# Reading a nanobody interface on 4-oxalocrotonate tautomerase

How does a binder grip a surface where small hydrophobic side chains lie among charged ones? This site on 4-oxalocrotonate tautomerase, from Pseudomonadota, spans two helical stretches and adjoining loops. Its valines and alanines offer nonpolar packing, while its many carboxylates need water or hydrogen-bond partners.

Target sequence: MPFVRIHHPSGNDPLYPTALSKGVHRALVDVFGIPQDDYFQALTSHNAGTELIGPAEFMGITHSDDLVIIQITCAEGRTTEQKKALYEAIAENVSNDAGVPRDDVIINLVETKRENWSFGNGHAPFA

Starting nanobody (VHH) sequence: DVQLVESGGGLVQPGGSLRLSCAASESIFSDGGMAWYRQGPGEQRELVAVIFSSGGTHYADSVKGRFTISRDNAKNMVYLLMSNLRPEDTAVYYCNRGDNNPWGQGTQVTVSS

A model of the two together, with the target as the first chain:
């Protein structure tokens, strides 16, 4: 059930968004054990520097115009170690599959209660 | 249809080694990464190591350099080689793919002098 937003630079080859999308989903399957079909994502292409903005350096990490921001909303209850493993899996997958430098992969994980989810028709299936 | 069977636990002295084994159904193995967790007395179950579908790995800081996760896809087996064991490694060890599948019974590891 995780919901993923991927903000990435424009101007990449046609397979780049698919590589990002699949790389993040595979990490969720591998680490969080998400069912293969729980695939909910929105990808948005941006002009780097004007619509997708990050600091050139933050906490000793240097960022470039290849910066990608990945926000994942998920159910609460996972441990810190599971989250660390997820961040590492995402960085590895998008680097290997889409060529994003690992230092440019920014991840924010947002935990929500199960009653905060509706997947259509105004139903709250987890409340 | 999902079966996870852990084995290889036991009583061992500090500094010793054990190799844990996990037999899992083919459907679990074909779907993605596999992981080892542990649960100490009165604690939450915590992730120890994961092997990604890519072959990459992640280790909790407390076990990094001492534990090695591996998998044998032909046999649907996951292993945890534990070396230089410490009393704080005492726990029931479980394998799973994330926390979405039913848990097995686990295998007890006790590190005591």
């Amino acid at each position: 059930m995780p919901f993923v937003r991927i903000h990435h630079p424009s101007g990449n080859d046609p397979l780049y968004p698919t590589a990002l999308s699949k790389g993040v989903h595979r990490a969720l399957v591998d680490v969080f054990g998400i069912p293969q079909d729980d695939y909910f994502q929105a990808l948005t292409s941006h002009n780097a520097g004007t619509e997708l903005i990050g600091p050139a350096e933050f906490m000793g990490i240097t960022h470039s115009d290849d910066l990608v921001i990945i926000q994942i909303t998920c159910a609460e209850g996972r441990t810190t170690e599971q989250k660390k493993a997820l961040y590492e899996a995402i960085a590895e997958n998008v680097s290997n599959d889409a060529g994003v430098p690992r230092d440019d992969v920014i991840i924010n994980l947002v935990e929500t209660k199960r009653e905060n989810w509706s997947f259509g028709n105004g139903h709250a299936p987890f409340a | 249809d999902v079966q996870l069977v852990e084995s290889g636990g036991g009583l061992v002295q500090p500094g010793g080694s054990l190799r844990l084994s996990c037999a899992a159904s083919e459907s679990i193995f074909s779907d993605g990464g596999m992981a080892w967790y542990r649960q100490g007395p009165g604690e939450q179950r915590e992730l120890v190591a994961v092997i990604f579908s890519s072959g990459g790995t992640h280790y909790a800081d407390s076990v990094k350099g001492r534990f090695t996760i591996s998998r044998d896809n032909a046999k649907n087996m996951v292993y945890l080689l534990m070396s230089n064991l410490r009393p704080e490694d005492t726990a029931v060890y479980y394998c799973n793919r994330g926390d979405n599948n039913p848990w097995g019974q686990g295998t007890q590891v006790t590190v005591s002098s």

Residues are numbered sequentially along each chain, without an antibody numbering scheme. All structures and binding effects here come from predicted complexes and their scoring, not from measurement.

Initially, the binder's CDR1 and CDR2 loops meet the target near Asp30, CDR2 and the framework lie along the helix carrying Glu81, and CDR3 reaches target Gly33 and Arg78. Each mutant is compared with the parent sequence, meaning the best design up to that point.

## CDR3 and CDR2 across the site

Problem: What does Arg97His, at the base of the binder's CDR3, do to the starting design?

Solution: Predicted affinity is lower. Arg97 grazes target Val29, Gly33 and Ile34, whereas the shorter histidine finds no lasting contact. Binder Asn100 also loses its packing and hydrogen bond with target Gly33, suggesting that the edit unsettles the loop. The parent sequence stays.

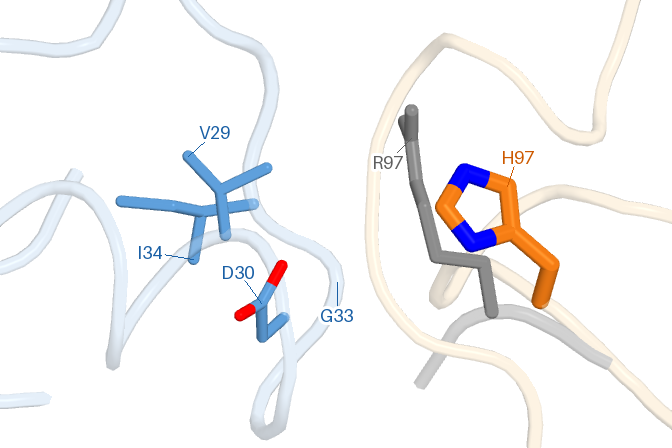
Arg97His near target Val29, Gly33 and Ile34, with the old side chain gray, the new one orange and target residues blue. Only one of the repeated predictions is pictured each time, with dashes for its possible hydrogen bonds; the text follows the consensus of the predictions, so the two can differ.

Problem: How does a mutant combining His58Tyr in CDR2 with Asp99Gly in CDR3 fare?

Solution: It is superior by the score, and both edits carry forward. Tyr58 keeps histidine's hydrogen bond to target Glu81 and its packing on Lys84, Ala85 and Glu88, but not the hydrogen bond to Glu88. Gly99 gives up the salt bridge with target Arg78. A broader ring or a freer loop may compensate, but neither edit can be credited alone.

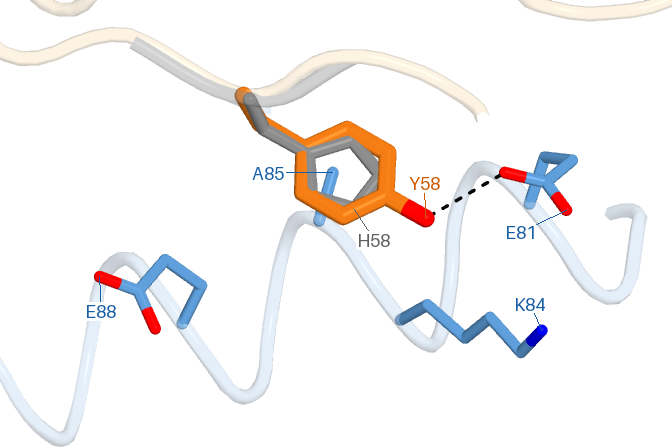
His58Tyr beside target Glu81, Lys84, Ala85 and Glu88.

Problem: What follows when Phe52Arg puts a positive charge in CDR2?

Solution: The edit is predicted to diminish binding greatly and is discarded. Phe52 bridges the helices, packing on target Asp30, Val31, Glu88 and Ala89. Arginine gains a salt bridge with Glu92 but leaves Val31 and Glu88. An ion pair probably repays little of that lost packing.

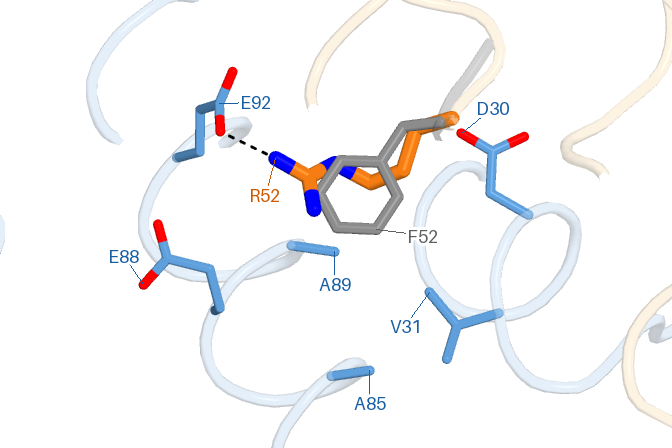
Phe52Arg among target Asp30, Val31, Glu88, Ala89 and Glu92.

Problem: Asn100Gln lengthens a CDR3 amide by one methylene. What is the effect?

Solution: Predicted affinity is higher, and Gln100 joins the parent sequence. Asn100 hydrogen-bonds to the backbone of target Phe32 and Gly33 and packs on Gly33; glutamine retains only the Phe32 bond in this model. Its reach may allow a more relaxed geometry, though the contacts alone do not explain the gain.

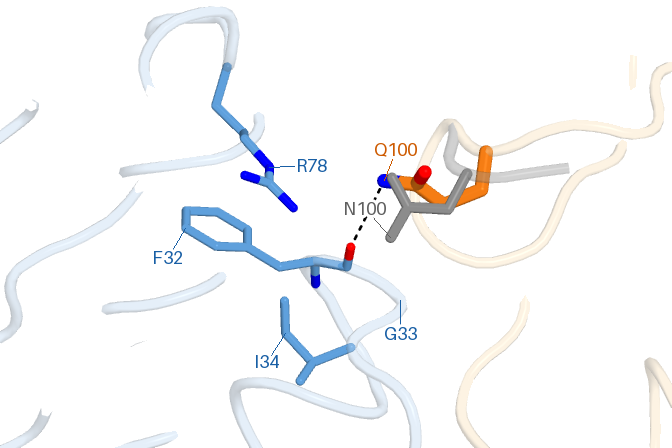
Asn100Gln near target Phe32, Gly33, Ile34 and Arg78.

## CDR2 along the helices

Problem: How do Phe52Leu and Thr57Asn, both in CDR2, perform together?

Solution: The mutant is far inferior by the score and is dropped. Leu52 keeps target Ala89 but trades Val31 and Glu88 for Asp30, while Asn57 loses threonine's faint touch on Glu88. Binder Gly98 gains a backbone hydrogen bond to target Gln82. Losing the flat ring is a plausible cause, although either edit could contribute.

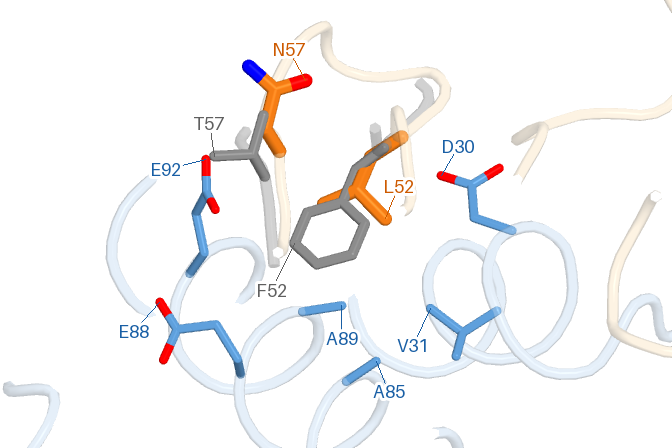
Phe52Leu and Thr57Asn with target Asp30, Val31, Glu88 and Ala89.

Problem: Ser53Tyr moves a CDR2 hydroxyl onto a large ring. What happens?

Solution: This is expected to reduce affinity sharply, so serine remains. Ser53 hydrogen-bonds to target Asp30 through both backbone and side chain, and tyrosine keeps only the backbone bond. Its hydroxyl presumably sits too far out to meet the carboxylate.

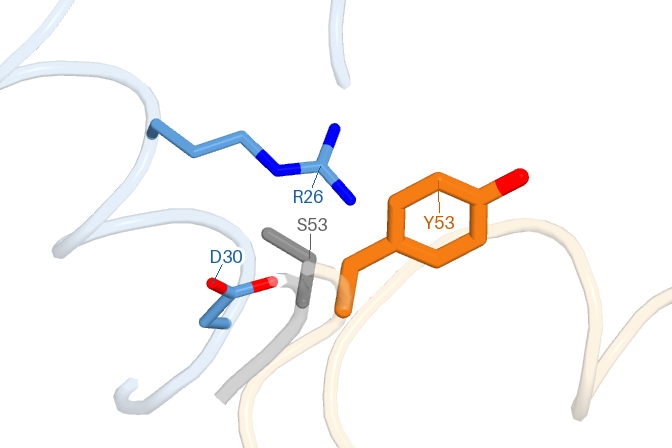
Ser53Tyr beside target Arg26 and Asp30.

Problem: What comes of pairing Phe52Tyr with Gly56Gln in CDR2?

Solution: Predicted affinity is much lower, and neither edit is kept. Tyr52 holds target Val31 and Ala89, adds packing on Asp30 and hydrogen-bonds to the Ala85 backbone, but loses Glu88. Gln56, like glycine, only brushes target Glu92. Binder Gly98 gains a backbone bond to target Gln82. The hydroxyl may displace the ring, or glutamine may strain the turn; this pair cannot separate the two.

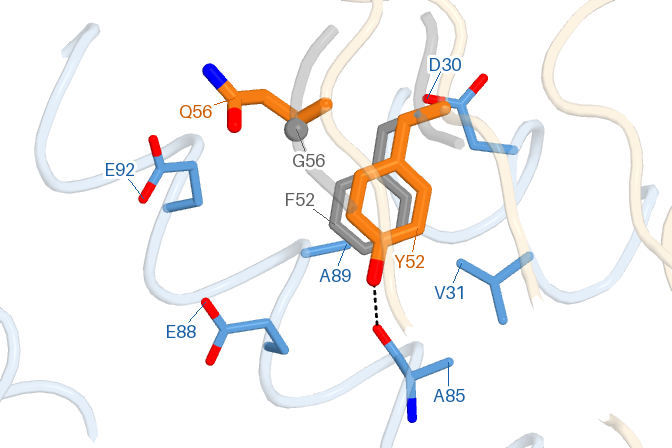
Phe52Tyr and Gly56Gln near target Val31, Ala85, Ala89 and Glu92.

Problem: Tyr58Met exchanges a CDR2 ring for a flexible chain. How does it compare?

Solution: It is far inferior by the score, and tyrosine stays. Tyr58 hydrogen-bonds to target Glu81 and rests on Lys84 and Ala85. The mutant yields no reliable pose, so its contacts are unknown, but methionine has neither a flat face nor a hydrogen-bond donor to offer this helix.

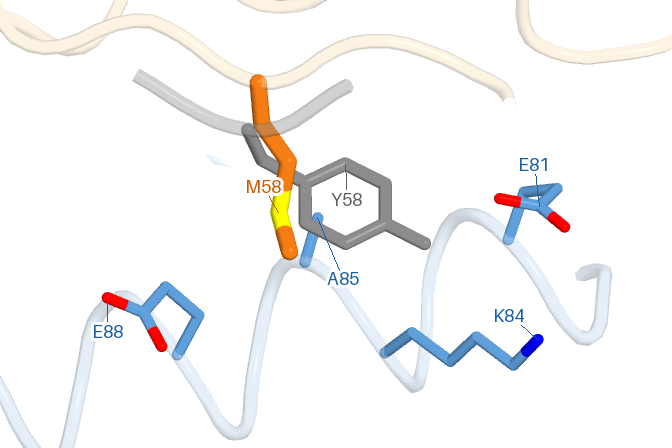
Tyr58Met with target Glu81, Lys84, Ala85 and Glu88.

## The binder's loops around target Asp30

Problem: What is the result of Gly33Arg in the binder's CDR1?

Solution: The edit is predicted to diminish binding severely and is not retained. Binder Gly33 hydrogen-bonds through its backbone to target Asp30. With arginine, the complex cannot be modelled with confidence. Such a close backbone approach probably leaves no room for a long side chain, even one that complements the acid's charge.

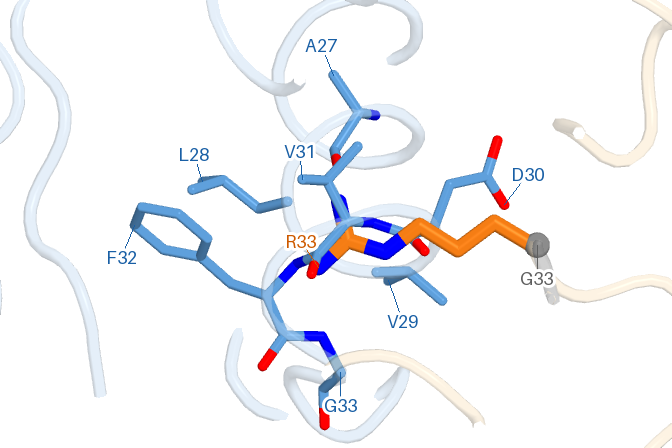
Gly33Arg, laid onto the earlier design's pose, near target Val29, Asp30 and Val31.

Problem: How does Phe52Arg in CDR2 fare now that the parent sequence carries Gln100?

Solution: Predicted affinity is again much lower, so Phe52 stays. Arginine trades packing on target Val31 and Glu88 for Asp30 packing and a Glu92 salt bridge. Binder Gly98 gains a backbone bond to target Gln82, but binder Asp31, Tyr37 and Ala60 lose contacts with target Gln36, Gln82 and Glu81, respectively. The disturbance appears to spread across the interface.

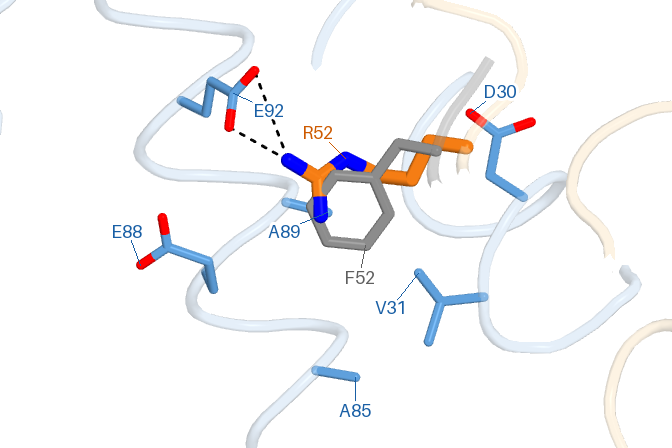
Phe52Arg near target Val31, Glu88, Ala89 and Glu92.

Problem: What does Gly99His, which adds a ring to CDR3, bring about?

Solution: It is expected to reduce affinity substantially and is set aside. Histidine, like glycine, merely skims target Gln82, while framework Tyr37 of the binder loses its hydrogen bond to that residue. The ring may disturb this pairing without supplying useful contact of its own.

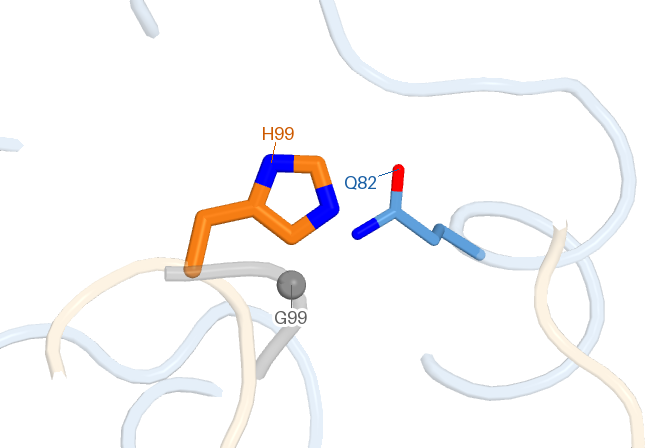
Gly99His beside target Gln82.

Problem: What does Arg97His do in a CDR3 that now contains Gly99 and Gln100?

Solution: Here it is predicted to boost binding, and His97 enters the parent sequence. Where arginine only grazes target Val29, Gly33 and Ile34, histidine packs on Val29 and Gly33, although binder Asp31 loses its backbone bond to target Gln36. The same edit is unfavorable in the starting design, so the intervening edits probably change how the ring can settle.

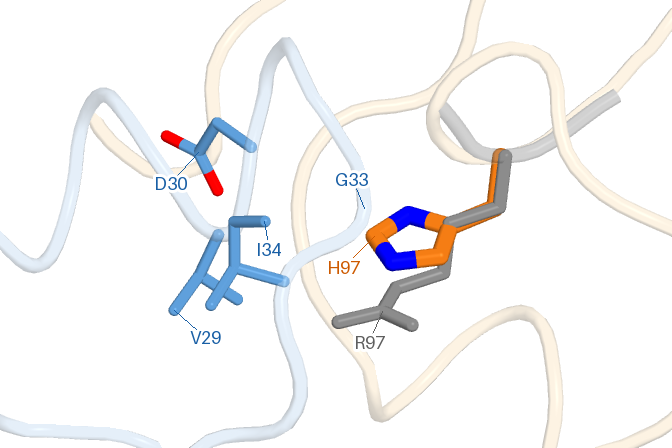
Arg97His with target Val29, Asp30, Gly33 and Ile34.

## Side-chain size in CDR2 and CDR3

Problem: Phe52Trp enlarges a CDR2 ring. How does the mutant rank?

Solution: It is far inferior by the score, and phenylalanine remains. Tryptophan keeps target Glu88 and Ala89 and reaches Asp30 and Glu92, but leaves Val31. Binder Ser54 loses its hydrogen bond to target Glu92, and binder His97 comes off target Val29. The larger ring seems to exchange nonpolar packing for acidic neighbors while shifting other contacts.

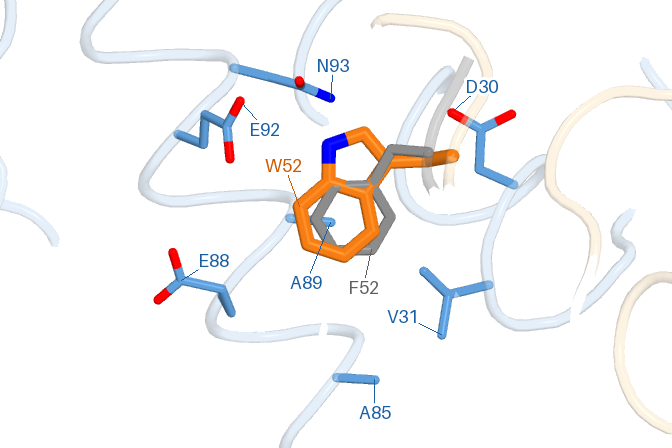
Phe52Trp among target Asp30, Val31, Glu88, Ala89 and Glu92.

Problem: What is the consequence of Gly98Glu in CDR3?

Solution: Predicted affinity is far lower, so the parent sequence is unchanged. Binder Gly98 lies lightly against target Asp30, Val31, Phe32, Gly33 and Gln82. The glutamate mutant has no trustworthy pose. Crowding is a likely reason, perhaps compounded by repulsion from Asp30.

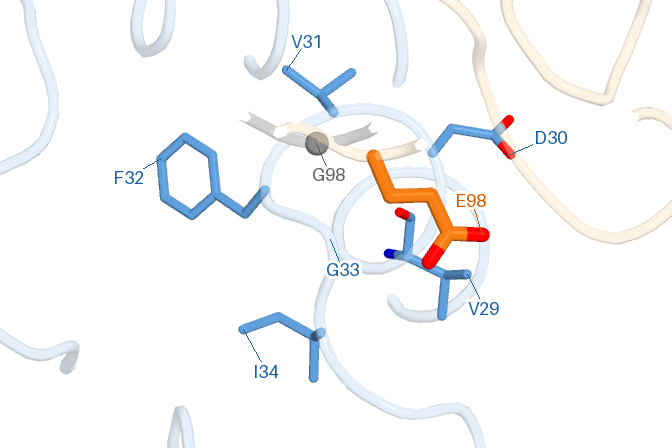
Gly98Glu, laid onto the earlier design's pose, near target Asp30, Val31, Phe32 and Gly33.

Problem: How do Gly56Ala and Tyr58Trp act together in CDR2?

Solution: They are predicted to diminish binding greatly, and both are dropped. Ala56 packs on target Glu92, which glycine only brushes, but binder Ser54 loses its hydrogen bond there. Trp58 keeps packing on target Lys84, Ala85 and Glu88, and rests on Glu81 without tyrosine's hydrogen bond. Binder Phe52 gains packing on target Asp30, and binder Gln100 a bond to the target Gly33 backbone. The lost bonds to glutamates may outweigh these gains, with neither edit isolated as the cause.

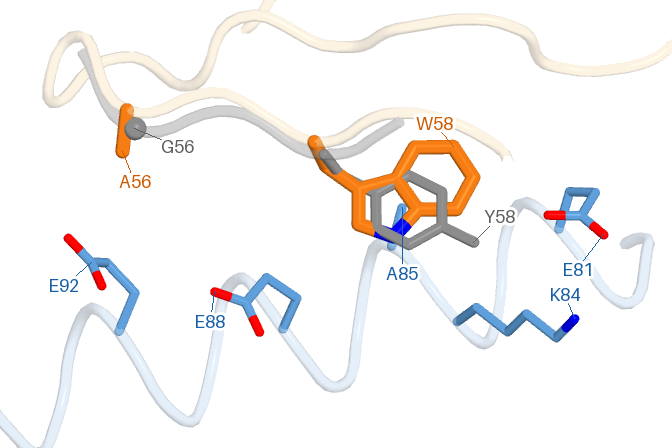
Gly56Ala and Tyr58Trp along target Glu81, Lys84, Ala85, Glu88 and Glu92.

Problem: Gly98Asp places a shorter acid in CDR3. What results?

Solution: It is expected to reduce affinity steeply and is discarded. In place of glycine's light contacts with target Asp30 through Gly33 and Gln82, there is again no dependable pose. Shortening the side chain leaves the charge, and probably the crowding too.

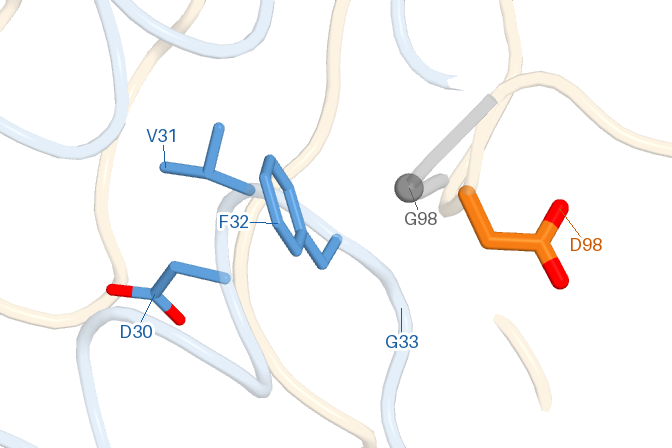
Gly98Asp near target Asp30, Val31, Phe32 and Gly33.

Problem: What happens with the nonpolar CDR3 edits Gly98Ala and Gly99Leu together?

Solution: Predicted affinity is much lower, and both glycines stay. Ala98 only skims target Val29, Asp30 and Gly33, and Leu99 does the same at Val31, Phe32 and Gln82. Binder His97 loses its packing on target Val29 and Gly33, and binder Gln100 its bond to the target Phe32 backbone. A new salt bridge joins binder Asp61 to target Lys84. Added bulk may distort the loop even without charge, though either edit could be responsible.

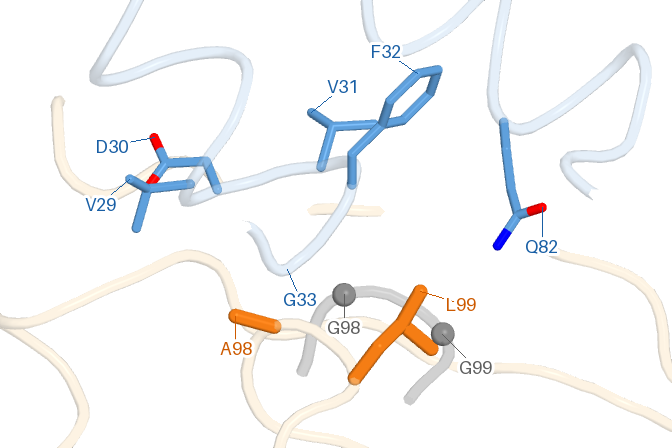
Gly98Ala and Gly99Leu near target Val29 through Gly33 and Gln82.

Problem: How does Phe52Leu in CDR2 perform on its own?

Solution: The mutant is inferior by the score and is not kept. Leucine again retains target Ala89 while exchanging Val31 and Glu88 for Asp30, and binder Ser54 loses its bond to target Glu92. Hydrophobicity alone seems insufficient without the ring's shape.

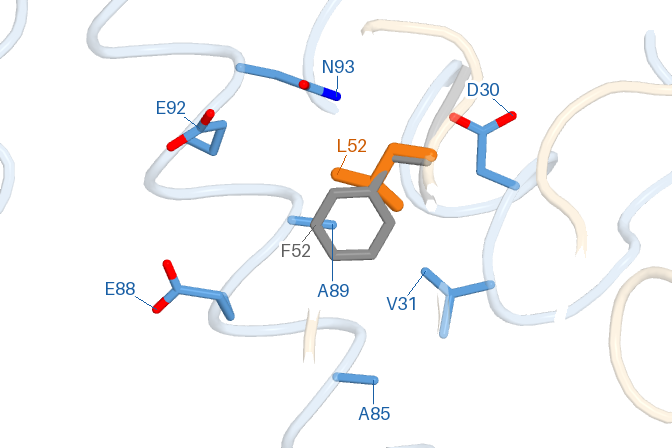
Phe52Leu with target Asp30, Val31, Glu88 and Ala89.

Problem: What is the effect of Ser53Ala, which removes a CDR2 hydroxyl?

Solution: Predicted affinity is lower, so serine is retained. Alanine preserves the backbone hydrogen bond to target Asp30 but loses the side-chain one. Tyrosine loses that same bond at greater predicted cost, suggesting that the hydroxyl matters and bulk adds a further penalty.

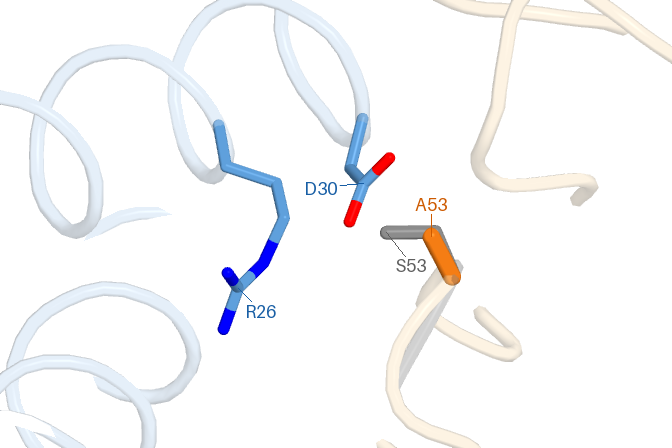
Ser53Ala beside target Arg26 and Asp30.

## The interface as a whole

The best design carries His58Tyr, Arg97His, Asp99Gly and Asn100Gln. It is far superior to the start by the score, and its interface is modelled with confidence.

Final nanobody sequence: DVQLVESGGGLVQPGGSLRLSCAASESIFSDGGMAWYRQGPGEQRELVAVIFSSGGTYYADSVKGRFTISRDNAKNMVYLLMSNLRPEDTAVYYCNHGGQNPWGQGTQVTVSS

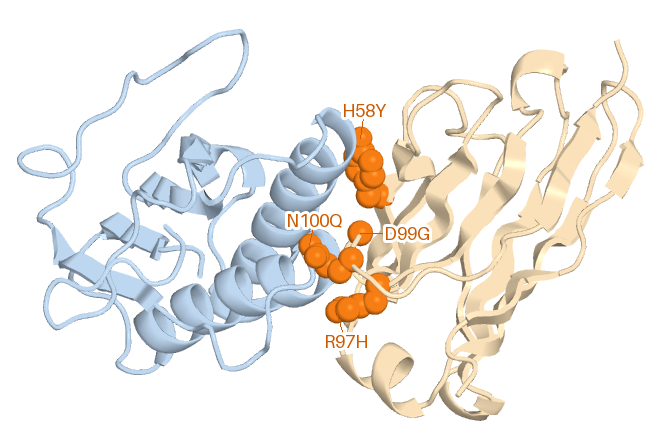
The whole final complex, with the target pale blue, the binder pale orange and side chains that differ from the start as orange spheres.

In CDR2, the predictions favor phenylalanine at binder position 52, spanning target Val31, Glu88 and Ala89; no replacement tried keeps both Val31 and Glu88. They favor a ring with a hydrogen-bond donor at 58, where tyrosine lies along the helix and reaches target Glu81. Small hydroxyls meet the other acids, with binder Ser53 at target Asp30 and binder Ser54 at target Glu92. Framework Tyr37, Leu47 and Ala60 complete the contact around target Glu81 and Gln82.

In CDR3, the predictions favor glutamine at 100, bonding to the target Phe32 backbone, and histidine at 97, packing on target Val29 and Gly33, though histidine is favored only after the other edits are in place. Glycine is preferred at binder positions 33, 98 and 99, where space or backbone freedom appears to matter.

The predictions argue against bulk at these glycines or at 53, acids at 98, and arginine at 33 or 52 despite the acidic surface. On this target they favor well-fitted rings and well-placed neutral hydrogen-bond donors over added charge or size.